# Mutating a nanobody against an acylphosphatase

Target, an acylphosphatase from Hydrogenothermaceae: MQLHIIFAGRVQGVGFRKFVKKVANQMNVRGFVRNLPDGTVEVLAEADEETLKNFFQAIENGPPLASVNGIRYEFLEKEGGFDEFKIEY

Starting nanobody (VHH): DVQLVESGGGLVQPGGSLRLSCAASGFTISDYRMGWFRQAPGKEREFIGAILPDGDGAFYAVSVKGRFTISRDNSKNTLYLQMNSLRPEDTAVYYCAAGRGRNILEEEFEYWGQGTLVTVSS

Structure prediction before any mutation:
């Protein structure tokens, strides 16, 4: 199962991507995190549904310097074949 | 004349549901970033969520994600807020707002409704 999240707010330039990668590795979540040109942060996460729900809860407020104003998210019944969690550029 | 008129507010018990409507006139809501805000007594106005002009989904504040759903009916030029699992902390005046921005980071909303009161109490 996959979880696709877009974080909006003060979310770039605050260590957000490193924070998400750290949590993903701690929870064995695969996928990626990246900055988008519109100033948002995109996460695509792959794991079982329970792990994805816990992962989402762990990252939803971002790192200490971030200010998350809004979140768009979707659970997808899809497997992308990710074998690790990467920061993408 | 641009106008936003909220309706559907009222008294509801904790755990209950309520659907707010925002009828727009003087512009086409599908061309605008549409948002919901609320203001509890003695507190600053709080962002609830927004839907972008060409986006498929809405963005939500963490405090309401999973409980509130924003939708629009372009044929009625109306924005909706479905509020589920209501809590006493959701008691506030709820405002509909519109702005020309095309991404969530634009913080200006140019047009505002007068608000509708939601009270969550036993």
């Amino acid at each position: 199962m996959q979880l696709h999240i877009i974080f909006a707010g003060r979310v770039q330039g605050v260590g957000f991507r490193k924070f998400v990668k750290k949590v993903a590795n701690q929870m064995n979540v695969r996928g990626f995190v990246r900055n988008l040109p519109d100033g948002t942060v995109e996460v695509l996460a792959e794991a079982d549904e329970e792990t994805l729900k816990n992962f989402f809860q762990a990252i939803e407020n971002g790192p200490p310097l971030a200010s998350v104003n809004g979140i768009r998210y979707e659970f997808l019944e899809k497997e992308g074949g990710f074998d690790e969690f990467k920061i993408e550029y | 004349d641009v106008q936003l008129v909220e309706s559907g507010g009222g008294l509801v018990q904790p755990g209950g549901s309520l659907r707010l409507s925002c009828a727009a006139s003087g512009f086409t809501i599908s061309d605008y970033r549409m948002g919901w805000f609320r203001q509890a007594p003695g507190k600053e106005r709080e962002f609830i969520g927004a839907i972008l002009p060409d986006g498929d989904g809405a963005f939500y504040a963490v405090s309401v994600k999973g409980r509130f759903t924003i939708s629009r009916d372009n044929s009625k030029n109306t924005l909706y807020l479905q509020m589920n699992s209501l809590r006493p902390e959701d008691t506030a005046v709820y405002y509909c707002a519109a702005g020309r921005g095309r991404n969530i980071l634009e913080e200006e909303f140019e047009y505002w409704g007068q608000g509708t009161l939601v009270t969550v109490s036993s």

The site consists mainly of target strand residues, including I6, A8 and the stretch from N69 to Y73, together with the helix residues F56 and E60. Numbering is sequential along each chain and follows no antibody scheme.

In the starting design, binder F59 in CDR2 lies against target I6, A8, G70, I71 and R72. From CDR3, I104 and L105 cover target A8, with L105 also reaching G9. The binder's framework contributes too: F47 meets target N69, Y60 forms a backbone-to-backbone hydrogen bond with target I71, and V62 rests on target E60 and I71. Binder K65 lies along target F56 and Y73 and forms a salt bridge with E60.

All structures and outcomes here are computed rather than measured, with each effect judged by comparing predicted interfaces. Every trial modifies the best design so far, called the incumbent.

## Trial 1: G57L

G57L is predicted to be strongly damaging. Binder G57, in CDR2, only grazes target R72, and with leucine there the complex cannot be modelled reliably. Glycine allows unusual backbone shapes, which this version of the loop may need.

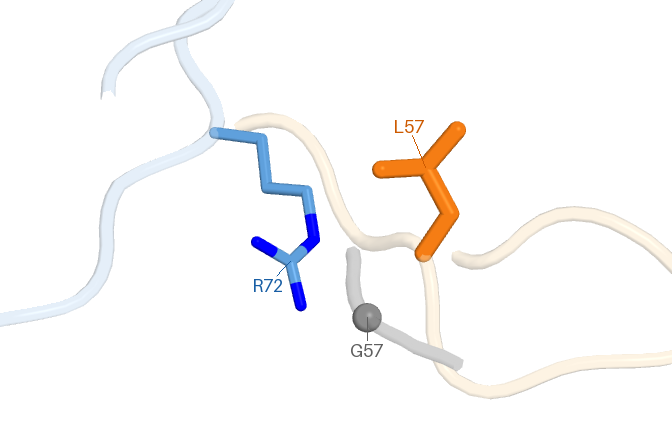
G57L beside target R72, with the old side chain gray, the new one orange and target residues blue. In every panel, a dashed line is a polar contact in that particular model; the text follows the consensus of the predictions, so the two can differ.

## Trial 2: G57Q/A58Q

Severe damage is predicted for G57Q/A58Q. Long polar side chains replace two small CDR2 residues that skim target R72 and, for A58, I71. No dependable binding arrangement emerges, and neither mutation can be singled out.

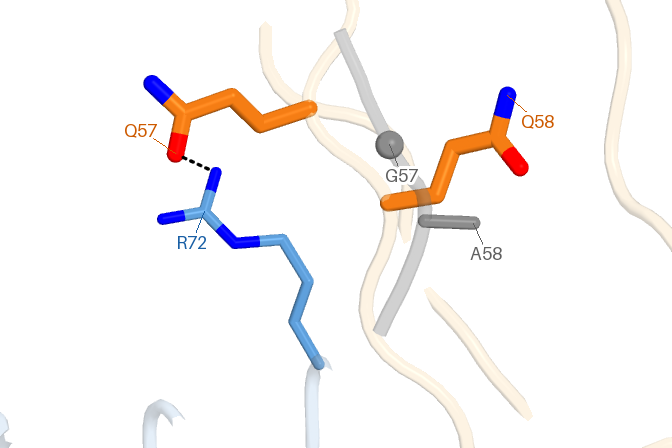
G57Q/A58Q with target R72.

## Trial 3: L105H

L105H is predicted to be highly damaging. The CDR3 leucine covers target A8 and G9, whereas the histidine variant has no clear placement. This design may depend on that nonpolar contact.

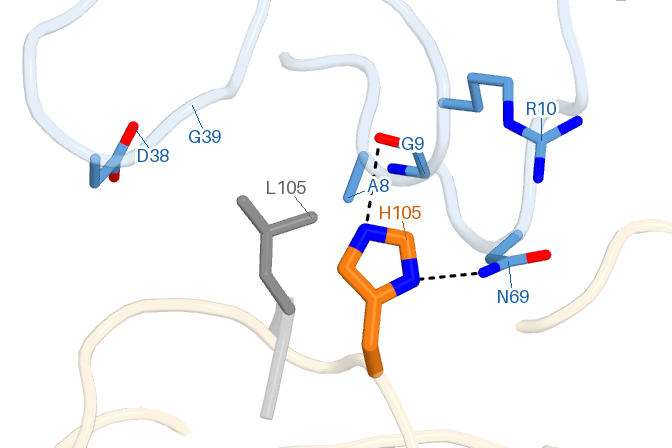
L105H near target A8, G9, R10, D38, G39 and N69.

## Trial 4: A58D/F59I

The prediction for A58D/F59I is heavy damage. The pair puts a charge near target I71 and R72 and removes the ring at the center of the interface. Losing the ring is a plausible cause, but the variant's contacts are too uncertain to confirm it.

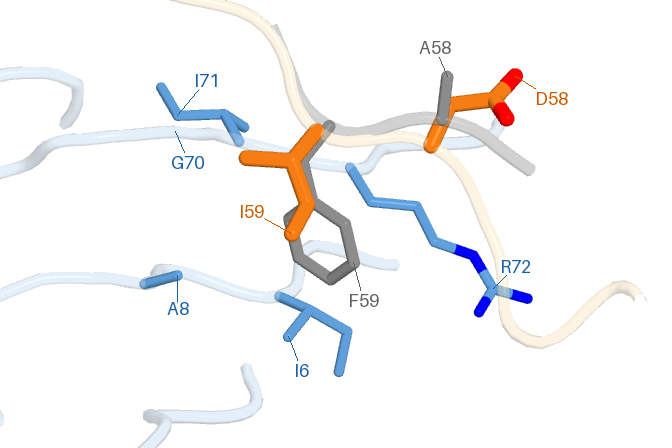
A58D/F59I laid onto the earlier design's pose, with target I6, A8, G70, I71 and R72.

## Trial 5: G57W/F59V/L105Y

Together, G57W/F59V/L105Y are predicted to be very damaging. They add bulk beside target R72, shrink the central side chain and enlarge the residue over target A8 and G9. No trustworthy complex results, and the effects cannot be separated.

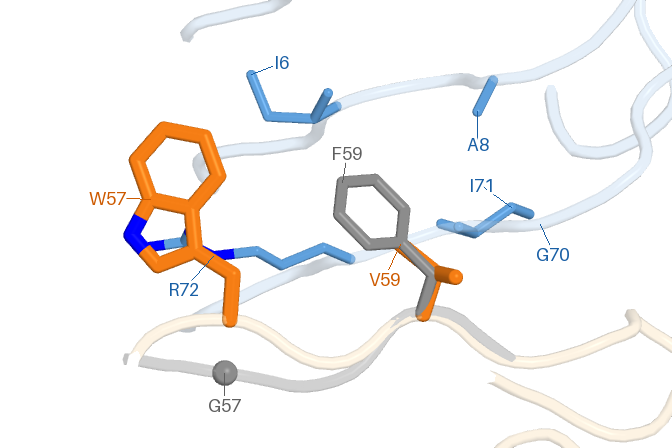
G57W and F59V superimposed on the earlier pose, with target I6, A8, G70, I71 and R72.

## Trial 6: A58P

A58P is predicted to be tolerated, with essentially no net change. Proline, like alanine, only brushes target I71 and R72. Elsewhere, binder D56 gains a salt bridge with target R72 and binder V62 reaches target V68, while binder F59 loses its packing against target A8 and G70. These shifts may cancel, and the starting design remains the incumbent.

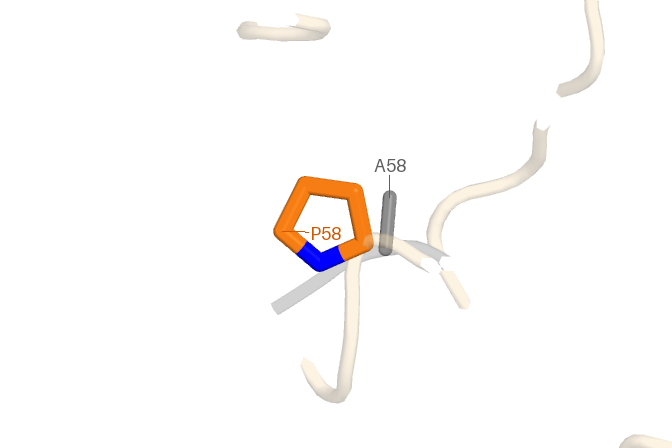
A58P, with no target residue close enough to draw.

## Trial 7: G57T/L105F

G57T/L105F comes out as strongly damaging in the prediction. The light contact with target R72 and the packing over A8 and G9 give way to an uncertain arrangement. Phenylalanine keeps position 105 nonpolar, but the accompanying threonine obscures whether it fits.

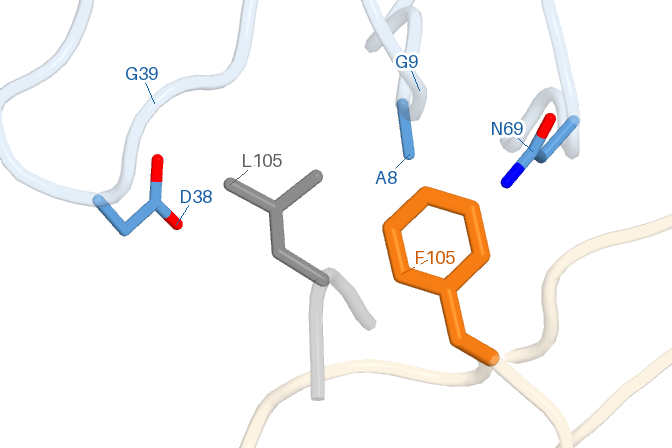
L105F laid onto the earlier pose, near target A8, G9, D38, G39 and N69.

## Trial 8: G57D

G57D is predicted to be damaging, though less so than G57L. Aspartate could in principle pair with target R72, which glycine merely grazes, but no reliable structure supports this. A nearby opposite charge does not guarantee a salt bridge.

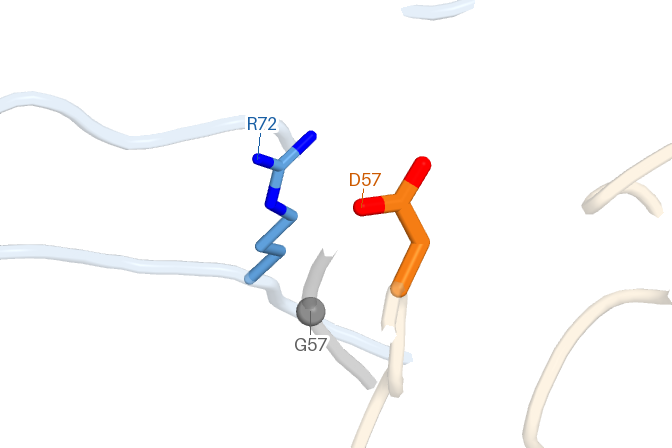
G57D beside target R72.

## Trial 9: G57Y/F59Y

For G57Y/F59Y, the predicted damage is large. One tyrosine adds bulk near target R72, and the other adds a hydroxyl to the ring that covers target I6 and A8. The binder cannot be placed with confidence, so the effect of F59Y alone remains unknown.

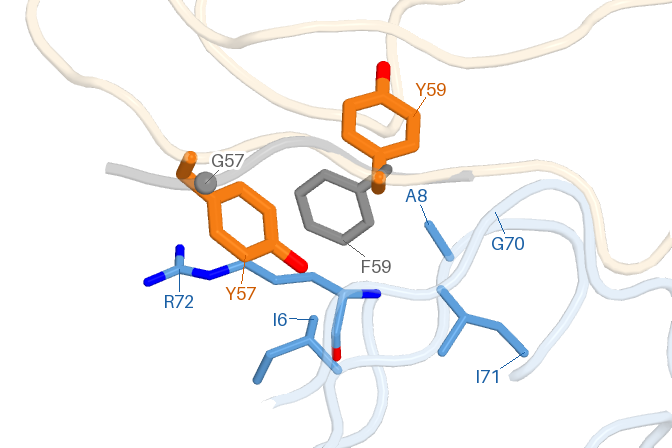
G57Y/F59Y overlaid on the earlier pose, with target I6, A8, G70, I71 and R72.

## Trial 10: D54N/G55E/L105H

D54N/G55E/L105H is predicted to be advantageous and becomes the incumbent. In CDR2, position 54 has no lasting target contact before or after, but E55 forms a salt bridge with target R72 where glycine had no steady partner. Binder H105 gives up leucine's packing and only skims target G9.

Because L105H alone is damaging, the CDR2 changes probably compensate for it. The salt bridge is a likely contributor, although no variant isolates G55E.

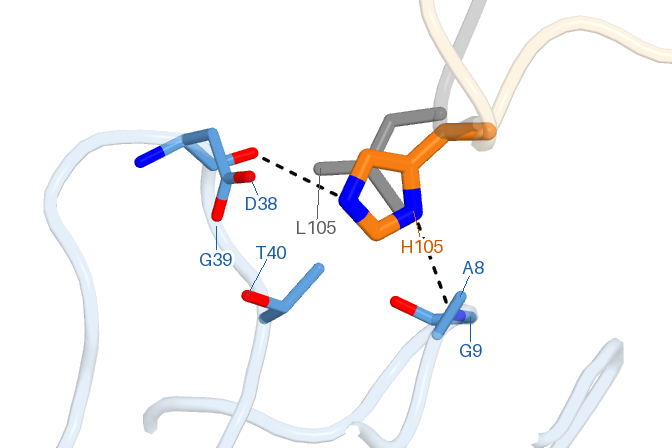
L105H with target A8, G9, D38, G39 and T40.

## Trial 11: L52W/E55R/E107Y

L52W/E55R/E107Y is predicted to be severely damaging. In the incumbent, binder L52 grazes target R72, E55 pairs with it, and E107 in CDR3 has no steady target contact. The variant has no reliable placement. Repulsion between binder R55 and target R72 may contribute, as may either new ring.

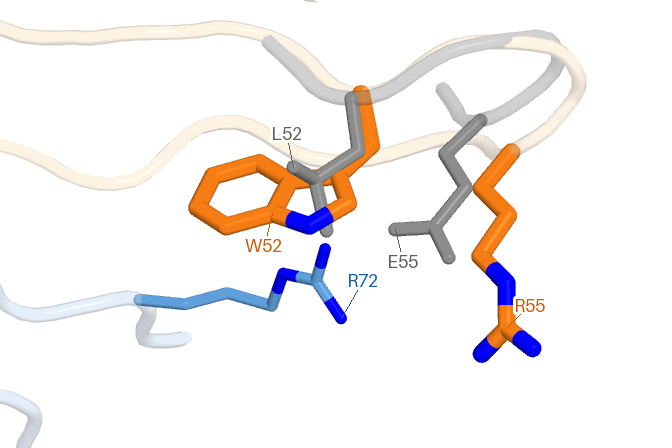
L52W and E55R laid onto the earlier pose, beside target R72.

## Trial 12: L52D/A58R

Major damage is predicted from L52D/A58R. Two nonpolar CDR2 residues lightly touching target R72 become charged, and the binding geometry turns uncertain. The new arginine may repel target R72, but this is only an inference.

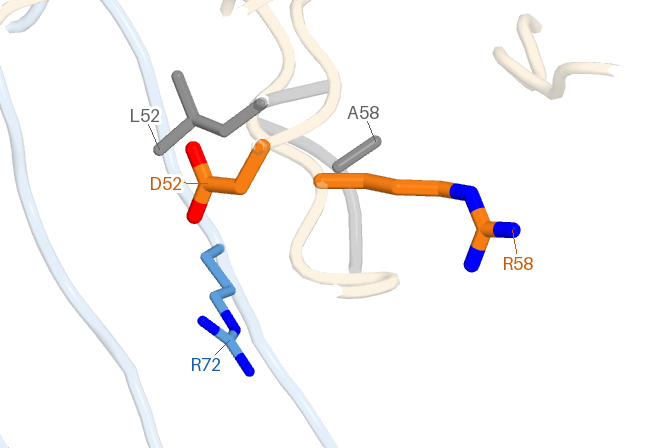
L52D/A58R with target R72.

## Trial 13: G57L/A58P

G57L/A58P is predicted to be advantageous, and both mutations are carried forward. Where glycine hardly met the target, L57 lies against target R72 and E74 and makes a backbone hydrogen bond to R72. Position 58 stays in marginal contact with target I71 and R72.

The same leucine is strongly damaging in trial 1. Proline may shape the loop to accommodate it, the mutations from trial 10 may do so, or both may be needed. A mutation's effect depends on its background.

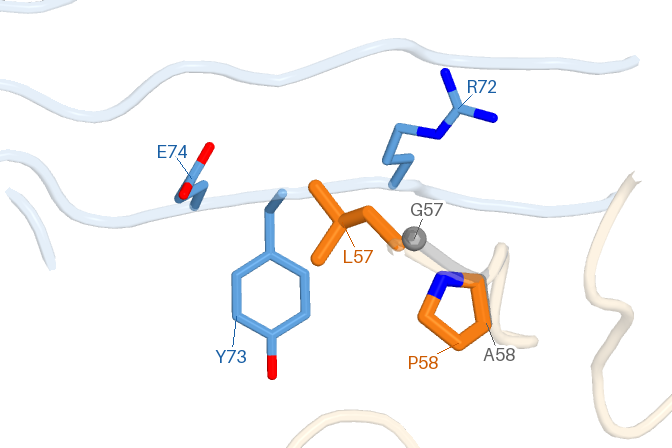
G57L/A58P with target R72, Y73 and E74.

## Trial 14: E55W/I104H

The pair E55W/I104H is predicted to be highly damaging. Tryptophan cannot keep the salt bridge with target R72, and histidine replaces an isoleucine that now only brushes target A8 and G70. With no convincing complex, either could be responsible.

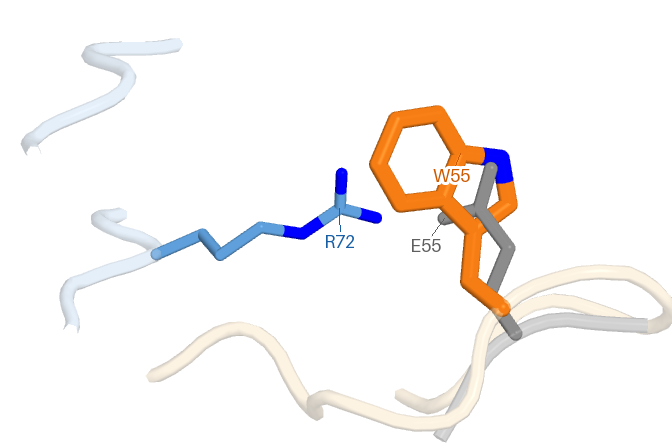
E55W placed on the earlier pose, beside target R72.

## Trial 15: R33G

R33G, in CDR1, is predicted to be advantageous and joins the incumbent. Neither residue contacts the target steadily, but binder I104 gains packing against target N69. The benefit appears indirect: removing a long charged side chain may let CDR3 settle differently.

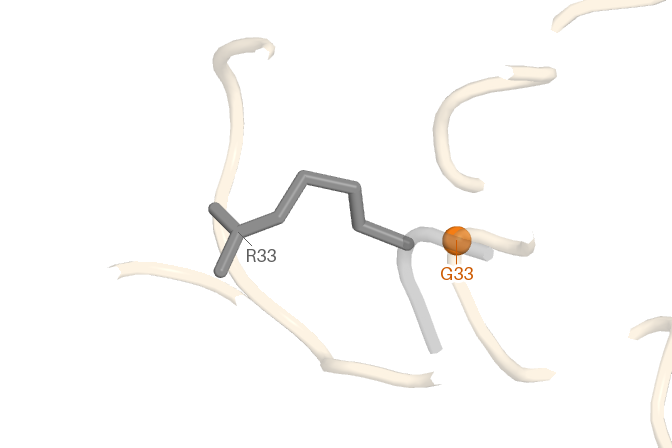
R33G, with no target residue near enough to show.

## Trial 16: L57P/P58A

L57P/P58A is predicted to be very damaging. Binder P57 packs against target R72 and has a backbone hydrogen bond to it, but lacks leucine's contact with target E74. Position 58 remains peripheral. The lost contact or the shifted proline's constraint on the loop could explain the result.

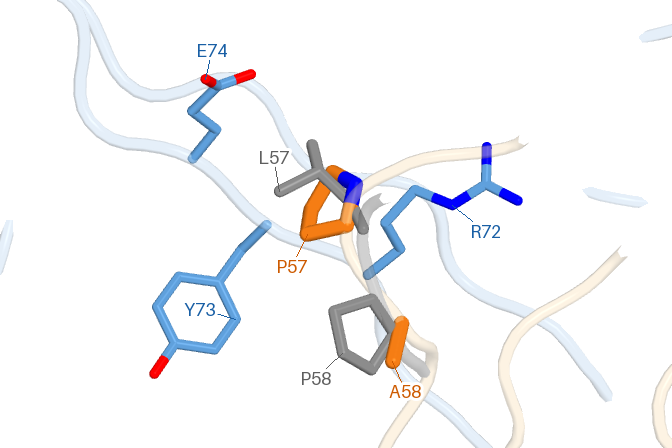
L57P/P58A with target R72, Y73 and E74.

## Trial 17: F59L/I104H

The prediction marks F59L/I104H as strongly damaging. Binder L59 still meets target G70, I71 and R72 but no longer reaches I6 or A8. Binder H104 trades packing against target A8 and N69 for hydrogen bonds with N69, and binder K65 loses contact with target Y73. The new polar bonds apparently do not make up for the lost packing.

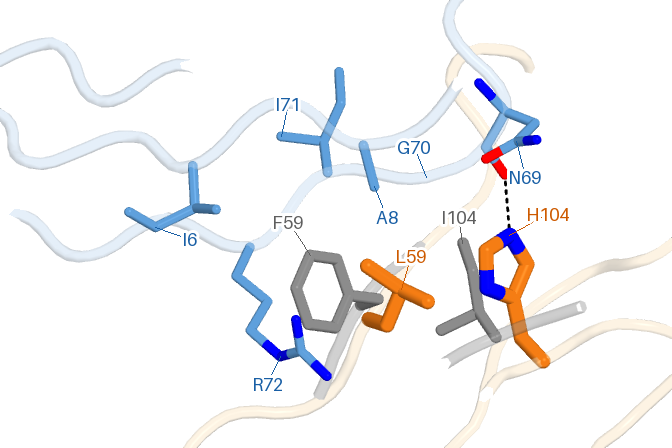
F59L/I104H with target I6, A8, N69, G70, I71 and R72.

## The resulting design

The best design is the incumbent from trial 15, carrying R33G/D54N/G55E/G57L/A58P/L105H. Its interface is modelled with confidence and is predicted to be far better than the starting one.

Final sequence: DVQLVESGGGLVQPGGSLRLSCAASGFTISDYGMGWFRQAPGKEREFIGAILPNEDLPFYAVSVKGRFTISRDNSKNTLYLQMNSLRPEDTAVYYCAAGRGRNIHEEEFEYWGQGTLVTVSS

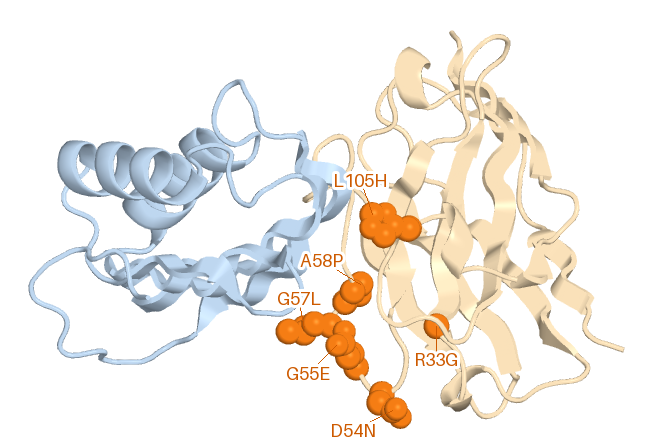
The final complex, with the target pale blue, the binder pale orange and side chains that differ from the start as orange spheres.

## What this target wants

The predictions favor nonpolar cover over the target's strands. Binder F59 spans target I6, A8 and G70 through R72, while binder I104 covers target A8 and N69. Every variant replacing either is predicted to be damaging, though each carries other mutations too.

The favored design also keeps its framework contacts, which no trial mutates: aromatic F47 on target N69 and G70, the Y60 backbone paired with target I71, nonpolar V62 on target E60, V68 and I71, and positive K65 opposite target E60.

Around target R72, the predictions favor glutamate at binder position 55 and, in that background, leucine at 57 followed by proline at 58. Away from direct contact, they prefer glycine to arginine at 33.

They disfavor combinations that shrink F59, make position 104 polar, put arginine near target R72 or move the proline to 57. They also disfavor G57L or L105H alone in the starting design, since each is accepted only alongside other CDR2 changes.